# Mutating a nanobody against a RelE/StbE family toxin

A tyrosine, with its broad ring and hydrogen-bonding hydroxyl, sits in a surface loop of the target, an addiction module toxin of the RelE/StbE family from Chloroflexota. The sequence shown may be one domain of the protein. Every structure and outcome here comes from computation, and none from experiment.

Target: MTYRLKLTRQARAEIDTLPGNMRQRIRRTIAQLAENPRPDNAKALRGELRGYYRVRIEAYRIIYTVDDDVVVVEVVRVAKRSPRTYDHL

Starting nanobody: EVQLLESGGGLVQPGGSLRLSCAASGRFDTSYLMGWFRQAPGKGREFVATITGPLLNTYYGDSVKGRFTISRDNSKNTAYLQMNSLRAEDTAVYYCAAGSIFARNLRPPEEYTYWGQGTQVTVSS

Predicted structure:
Amino acid sequence: MTYRLKLTRQARAEIDTLPGNMRQRIRRTIAQLAENPRPDNAKALRGELRGYYRVRIEAYRIIYTVDDDVVVVEVVRVAKRSPRTYDHL
Amino acid sequence: EVQLLESGGGLVQPGGSLRLSCAASGRFDTSYLMGWFRQAPGKGREFVATITGPLLNTYYGDSVKGRFTISRDNSKNTAYLQMNSLRAEDTAVYYCAAGSIFARNLRPPEEYTYWGQGTQVTVSS
Repeated sequence: MTYRLKLTRQARAEIDTLPGNMRQRIRRTIAQLAENPRPDNAKALRGELRGYYRVRIEAYRIIYTVDDDVVVVEVVRVAKRSPRTYDHL
Repeated sequence: EVQLLESGGGLVQPGGSLRLSCAASGRFDTSYLMGWFRQAPGKGREFVATITGPLLNTYYGDSVKGRFTISRDNSKNTAYLQMNSLRAEDTAVYYCAAGSIFARNLRPPEEYTYWGQGTQVTVSS
């Protein structure tokens, strides 16, 4: 089953500013979420962000939501985790 | 850039109610969480409530749980704070804020990037 992909305005802008090779890797990963929205390397976020998922690619994080009723994946953020970012993320 | 504009503050008697609004404009979308903080004279900014973007998850400070309700209309880019059973200690300037879902904790004010100018709420008999 293929999910529809939506990107927030901020996520689209963040992707557009990525270094070229990383931008392509991020785009491929997002496209793969349409085919499998909960891959083994995705982490369901806890606490205040319950219902959100995260996939890591090197220093970058893709934060997204999945709506199985309307079959949509919405990418909310794509951002680099700084060296001072907390380990559990 | 995101701009935030609060409205709805005023003077109310103890036990009364007020509804605050925060209209967001500029480069704003559901990627931002929206929250309310308050600051009484001589004090720091206290977390009141926050609401996430697409999922509308809500979180409240301990002092306002059960009395205040945060909501959000994504079609209007507006957050609301319904304040019921108001008390004298709720007297403060209330600030709307917008921030990133990358935050480890949604309570510290430093996790919020954009701020409104504030609206005064005074609870007095």

That tyrosine is the target's Tyr52. Mutations are always in the nanobody, whose binding loops are CDR1, CDR2 and CDR3, and numbering is sequential along each chain. Each mutant is made from, and compared with, the best design so far.

## Tryptophan in place of Tyr32, serine in place of Arg104

Problem: What consequence do tryptophan in place of Tyr32 (CDR1) and serine in place of Arg104 (CDR3) have for binding?

Solution: Predicted binding is about unchanged. Neither the starting design nor the mutant docks convincingly, so there are no reliable contacts to compare. The starting design stays.

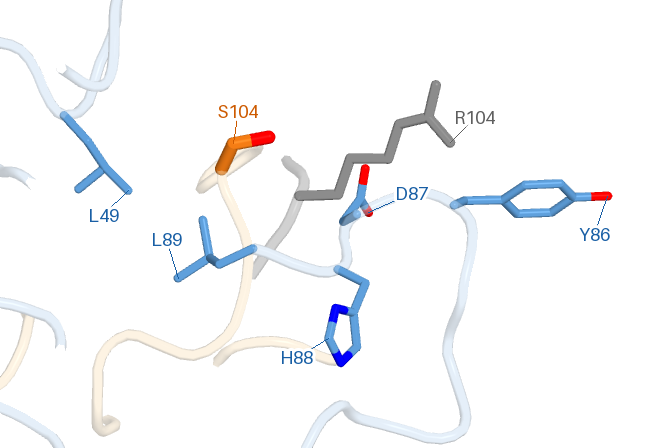
Serine in place of Arg104 near target Tyr86 and Asp87, with the old side chain gray, the new one orange and target residues blue. These views use one predicted model apiece and draw its polar contacts as dashes; the text follows the consensus of the predictions, so the two can differ.

## Tyrosine in place of Arg104

Problem: Evaluate tyrosine in place of Arg104: better binder, worse binder or equivalent?

Solution: A worse binder, as predicted. A neutral ring replaces a positive charge, but the docking remains too uncertain to explain the decline.

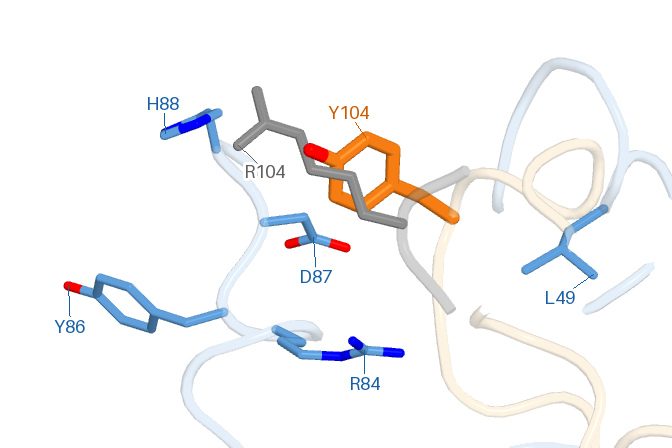
Tyrosine in place of Arg104, with target Arg84, Tyr86 and Asp87.

## Tryptophan in place of Phe102, valine in place of Arg104

Problem: Is the CDR3 mutant with tryptophan in place of Phe102 and valine in place of Arg104 a gain or a loss?

Solution: Seemingly a loss in predicted binding. Again no dependable binding geometry emerges, and neither mutation can be singled out.

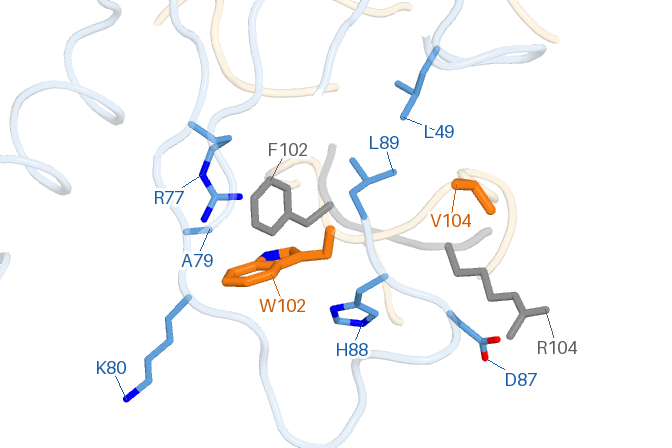
Tryptophan in place of Phe102 and valine in place of Arg104, with target Arg77, Asp87 and Leu89.

## Methionine in place of Ala103 and Leu106

Problem: If we put methionine in place of both Ala103 and Leu106 in CDR3, should we expect improvement?

Solution: Yes, improvement is expected, and both mutations are carried forward. The nanobody now takes up a credible position, with the Met103 backbone hydrogen-bonded to target His88 and Met106 resting against target Glu48. Flexible methionines may help the loop settle, though their separate contributions are unknown.

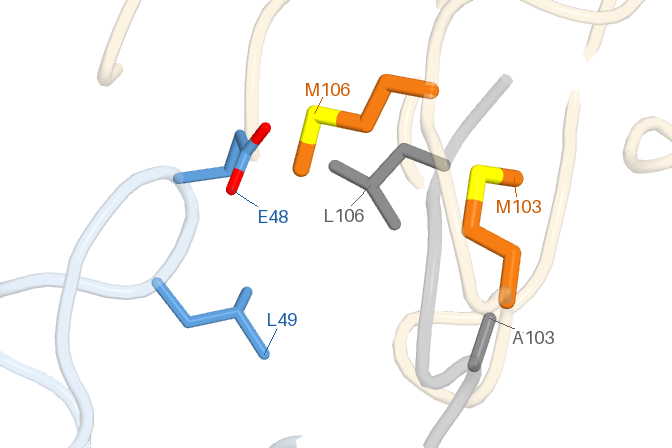
Methionine in place of Ala103 and Leu106, with target Glu48 and Leu49.

## Proline in place of Ser31, glutamate in place of Asn57

Problem: What do proline in place of Ser31 (CDR1) and glutamate in place of Asn57 (CDR2) do to binding?

Solution: Predicted binding becomes much weaker. Ser31 lies against target Thr8 and hydrogen-bonds to target Gln10, while Asn57 touches target Arg50 and hydrogen-bonds to its backbone. The mutant no longer docks reliably. Proline lacks serine's hydroxyl and glutamate lacks asparagine's hydrogen-bond donor, so either could be responsible.

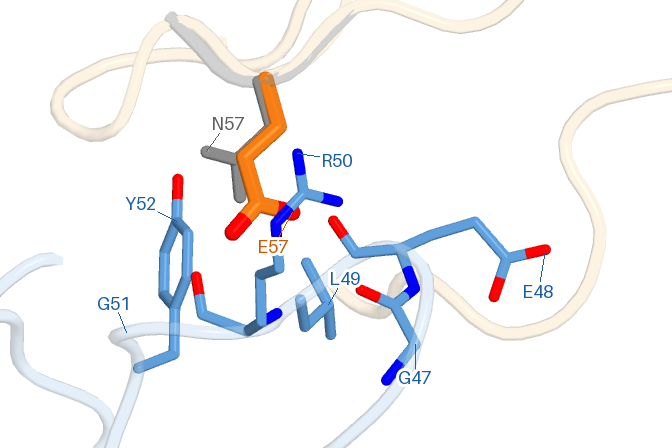
Glutamate in place of Asn57, laid onto the earlier design's pose, with target Glu48 and Arg50.

## Leucine in place of Phe102

Problem: Evaluate leucine in place of Phe102: better, worse or equivalent?

Solution: A better binder by prediction, so Leu102 is kept. Phenylalanine contacts target Ile63, Arg77, Ala79, Thr85 and Leu89. Leucine retains only Arg77 and Leu89, but the neighboring binder residue Ile101 now reaches target Val76. The smaller side chain probably lets the loop seat more snugly.

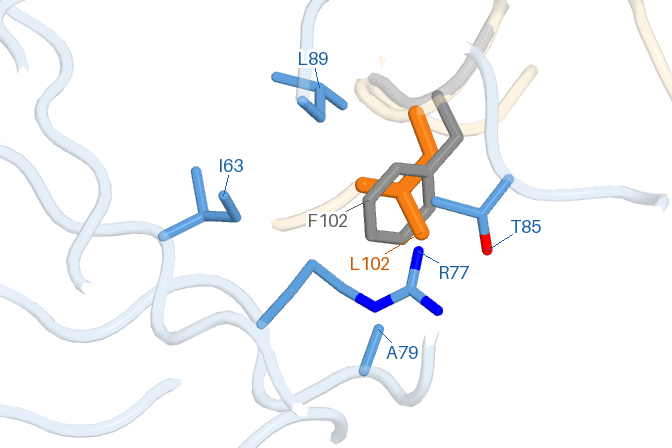
Leucine in place of Phe102, with target Ile63, Arg77 and Leu89.

## Methionine in place of Phe28, phenylalanine in place of Leu102

Problem: Are methionine in place of Phe28 (CDR1) and phenylalanine in place of Leu102 together a gain or a loss?

Solution: Seemingly a loss in modelled binding. Phe28 only grazes target Arg9, and Met28 makes no lasting contact. Phe102 recovers its wider footprint, while binder Ile101 loses target Val76. This mirrors the previous mutant and points toward position 102, although Met28 may contribute.

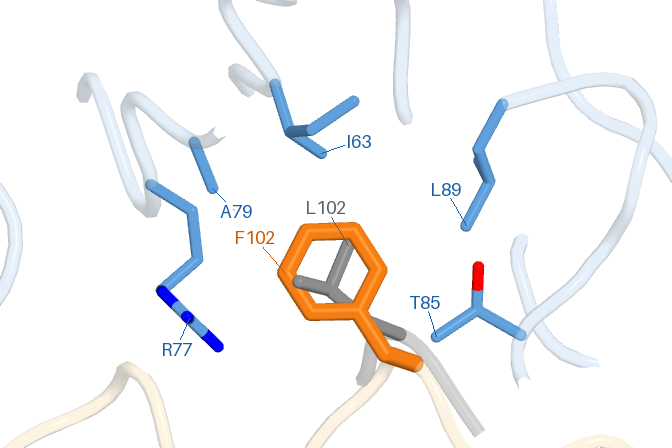
Phenylalanine in place of Leu102, with target Ile63, Ala79 and Thr85.

## Isoleucine in place of Tyr59

Problem: With isoleucine in place of Tyr59 in CDR2, should we expect improvement?

Solution: Yes, improvement is expected, and Ile59 is kept. Tyrosine touches target Gly47 and Glu48 and hydrogen-bonds to their backbone, whereas isoleucine simply leans on Glu48. Binder Asn57 gains packing against target Arg50, and binder Ile101 loses target Leu49. Removing the bulky ring may let CDR2 fit this target loop better, even at the cost of hydrogen bonds.

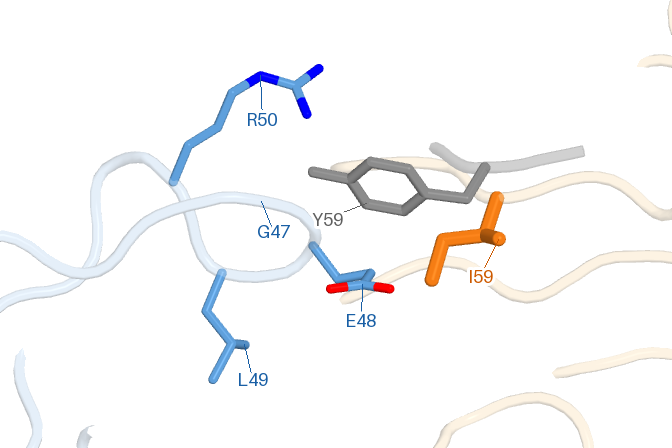
Isoleucine in place of Tyr59, with target Gly47, Glu48 and Arg50.

## Lysine in place of Ile101

Problem: What consequence does lysine in place of Ile101 in CDR3 have for binding?

Solution: Predicted binding becomes far weaker. Isoleucine nestles among target Tyr52, Ile63, Val76 and Arg77, and with lysine the nanobody finds no dependable position. The likely cause is a positive charge forced into a largely hydrophobic patch beside an arginine.

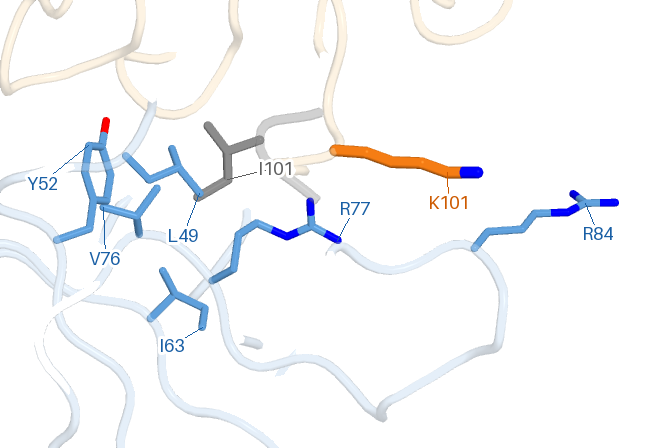
Lysine in place of Ile101, laid onto the earlier design's pose, with target Tyr52, Ile63, Val76 and Arg77.

## Tyrosine in place of Arg27 and Leu102

Problem: Evaluate tyrosine in place of both Arg27 (CDR1) and Leu102: better, worse or equivalent?

Solution: A much worse binder, as computed. Arg27 just brushes target Arg9, whereas Tyr27 packs against it and hydrogen-bonds to its backbone. Leu102 touches target Arg77 and Leu89 and shares a backbone hydrogen bond with target Tyr86. Tyr102 instead rests on Ala79 and Tyr86.

Despite some gains elsewhere, binder Asp29 loses its bond to the target Gln10 backbone, and binder Thr30 and Pro54 both lose target Glu74. A ring at 102 may again be too bulky, but either tyrosine could be the cause.

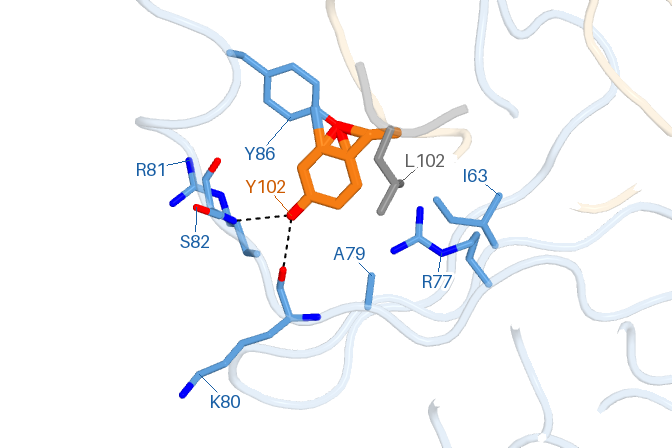
Tyrosine in place of Leu102, with target Arg77, Ala79 and Tyr86.

## Threonine in place of Ser100

Problem: Is threonine in place of Ser100 in CDR3 a gain or a loss?

Solution: Seemingly a large loss in predicted binding. Serine hydrogen-bonds to target Arg77, while threonine touches target Gln10 instead. Binder Thr30 loses target Glu74, and binder Pro54 loses target Thr65 and Glu74. New salt bridges, from binder Arg107 to target Glu48 and binder Glu111 to target Arg84, do not compensate. The extra methyl group probably nudges the interface out of alignment.

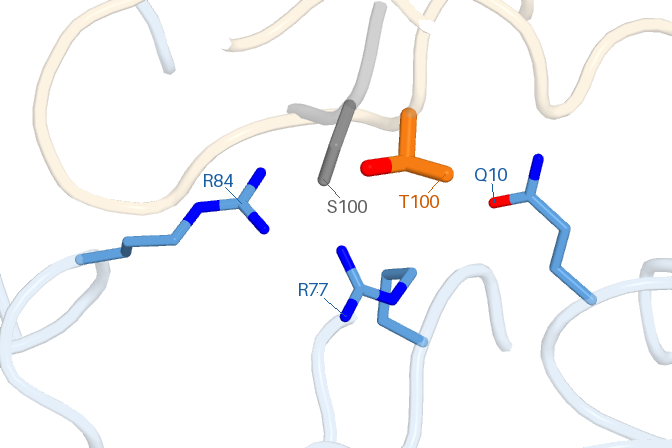
Threonine in place of Ser100, with target Gln10, Arg77 and Arg84.

## Tyrosine in place of Arg104, with Leu102 and Ile59 present

Problem: If we put tyrosine in place of Arg104 in this background, should we expect improvement?

Solution: No, expect a decline. Arginine hydrogen-bonds to the target Pro83 backbone, lies along target Arg84 and forms a salt bridge with target Asp87. Tyrosine exchanges these for packing against target Tyr86, while binder Ile101 regains target Leu49. In this pose, arginine's reach and polar tip appear to suit the target's tail better than a ring.

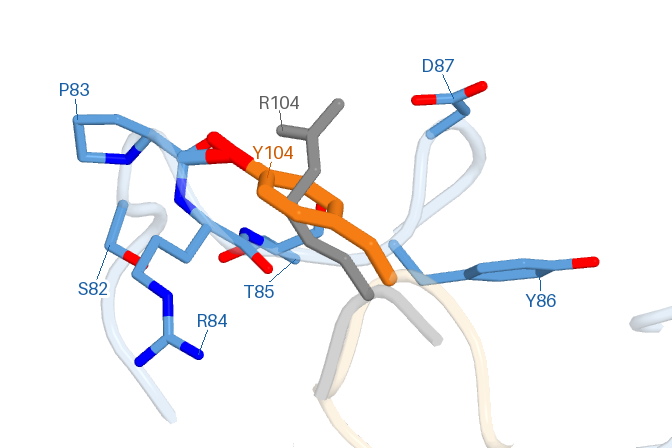
Tyrosine in place of Arg104, with target Pro83, Arg84, Tyr86 and Asp87.

## Arginine in place of Asn57

Problem: What does arginine in place of Asn57 do to binding?

Solution: Predicted binding becomes weaker. Asparagine hydrogen-bonds to the backbone of target Glu48 and Arg50. Arginine keeps the Arg50 contacts but loses the Glu48 bond and brings its positive charge close to that of Arg50. Binder Arg104 also loses its salt bridge to target Asp87. Repulsion may contribute, but the glutamate mutant fared poorly too, suggesting that a short, neutral amide fits best.

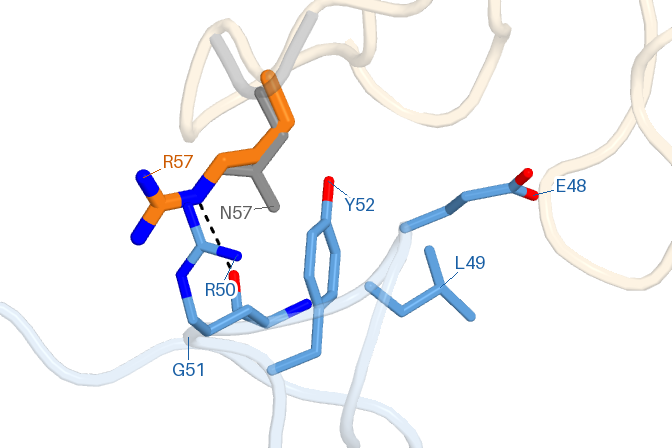
Arginine in place of Asn57, with target Glu48 and Arg50.

## Threonine in place of Asp29, isoleucine in place of Leu102

Problem: Evaluate threonine in place of Asp29 (CDR1) with isoleucine in place of Leu102: better, worse or equivalent?

Solution: A worse binder, by prediction. Asp29 hydrogen-bonds to the backbone of target Arg9 and Gln10, whereas Thr29 bonds to target Glu74. Ile102 only skims target Arg77, giving up leucine's contacts with target Leu89 and Tyr86. The whole nanobody shifts, and binder Ser31 leaves target Thr8 for Tyr52, Thr65 and Glu74. Either mutation could drive the move.

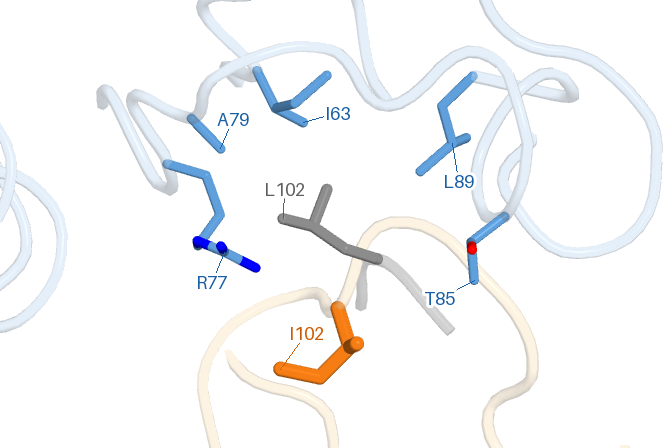
Isoleucine in place of Leu102, with target Arg77 and Leu89.

## Serine in place of Thr30, valine in place of Pro54

Problem: Are serine in place of Thr30 (CDR1) and valine in place of Pro54 (CDR2) together a gain or a loss?

Solution: Seemingly a gain in predicted binding, and both are kept. Ser30 gives up threonine's hydrogen bond to target Glu74, only brushing that residue and target Thr8. Val54 keeps proline's contacts with target Thr65 and Glu74 and adds Val76. Binder Thr52 and the backbone of binder Leu55 now hydrogen-bond to target Tyr52, and binder Leu102 reaches target Ile63. A closer fit against the target's strands is a plausible reason, though neither mutation is tested alone.

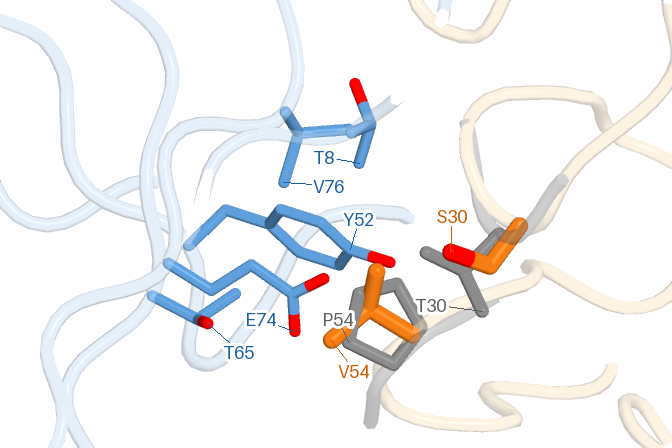
Valine in place of Pro54 and serine in place of Thr30, with target Tyr52, Thr65, Glu74 and Val76.

## Serine in place of Ile59

Problem: With serine in place of Ile59, should we expect improvement?

Solution: No, expect no meaningful change, so Ile59 stays. Isoleucine rests against target Glu48, which serine scarcely reaches. That contact seems to matter little, suggesting that the earlier gain here comes mainly from removing tyrosine.

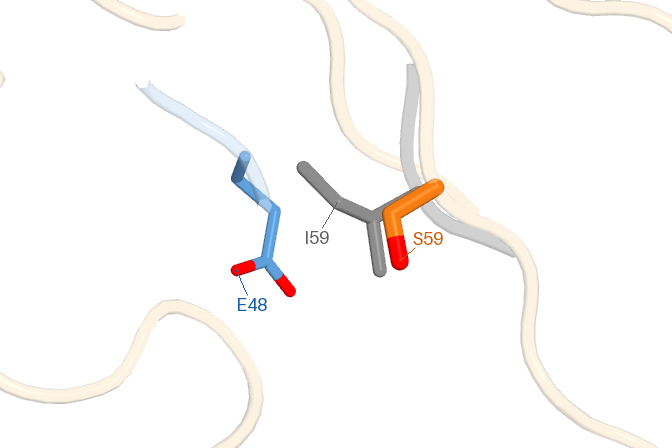
Serine in place of Ile59, with target Glu48.

## The resulting design

The best design overall carries Ser30, Val54, Ile59, Leu102, Met103 and Met106. It is predicted to bind far better than the starting nanobody, with a confidently modelled interface.

Final nanobody: EVQLLESGGGLVQPGGSLRLSCAASGRFDSSYLMGWFRQAPGKGREFVATITGVLLNTIYGDSVKGRFTISRDNSKNTAYLQMNSLRAEDTAVYYCAAGSILMRNMRPPEEYTYWGQGTQVTVSS

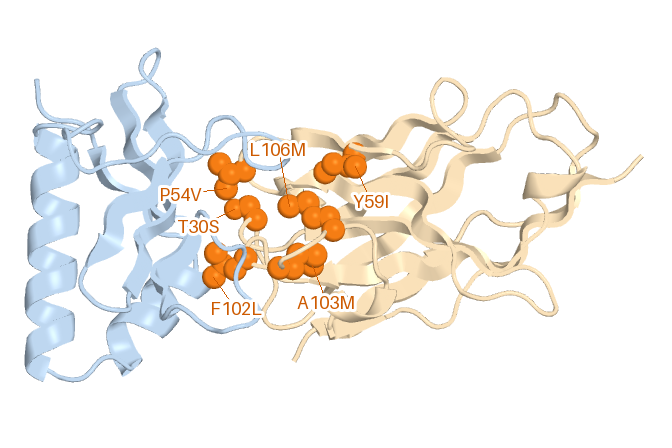
The whole final complex, with the target pale blue, the binder pale orange and side chains that differ from the start as orange spheres.

## What this target wants from a binder

The predictions favor compact hydrophobic side chains over the target's Tyr52 and nearby strands. Binder Ile101 sits among target Tyr52, Ile63, Val76 and Arg77, with Leu102 against target Ile63, Arg77 and Leu89. Binder Val54 and Leu55 extend the coverage to target Thr65, and binder Thr52 hydrogen-bonds to target Tyr52.

Around this core, they favor small polar residues: binder Ser100 for target Arg77, Asn57 for the backbone of target Glu48 and Arg50, and Asp29 and Ser31 for the stretch from target Thr8 to Gln10. At the edges, binder Arg104 lies along target Arg84 to Tyr86, and Met106 covers target Glu48 and Leu49. Position 59 accepts isoleucine or serine.

The predictions disfavor lysine at binder position 101, threonine at 100, aromatic rings at 102, tyrosine at 59 or 104, and long charged side chains at 57, though some of this evidence comes from paired mutations. Throughout, a side chain that lets its neighbors fit tends to fare better than one that adds contacts at their expense.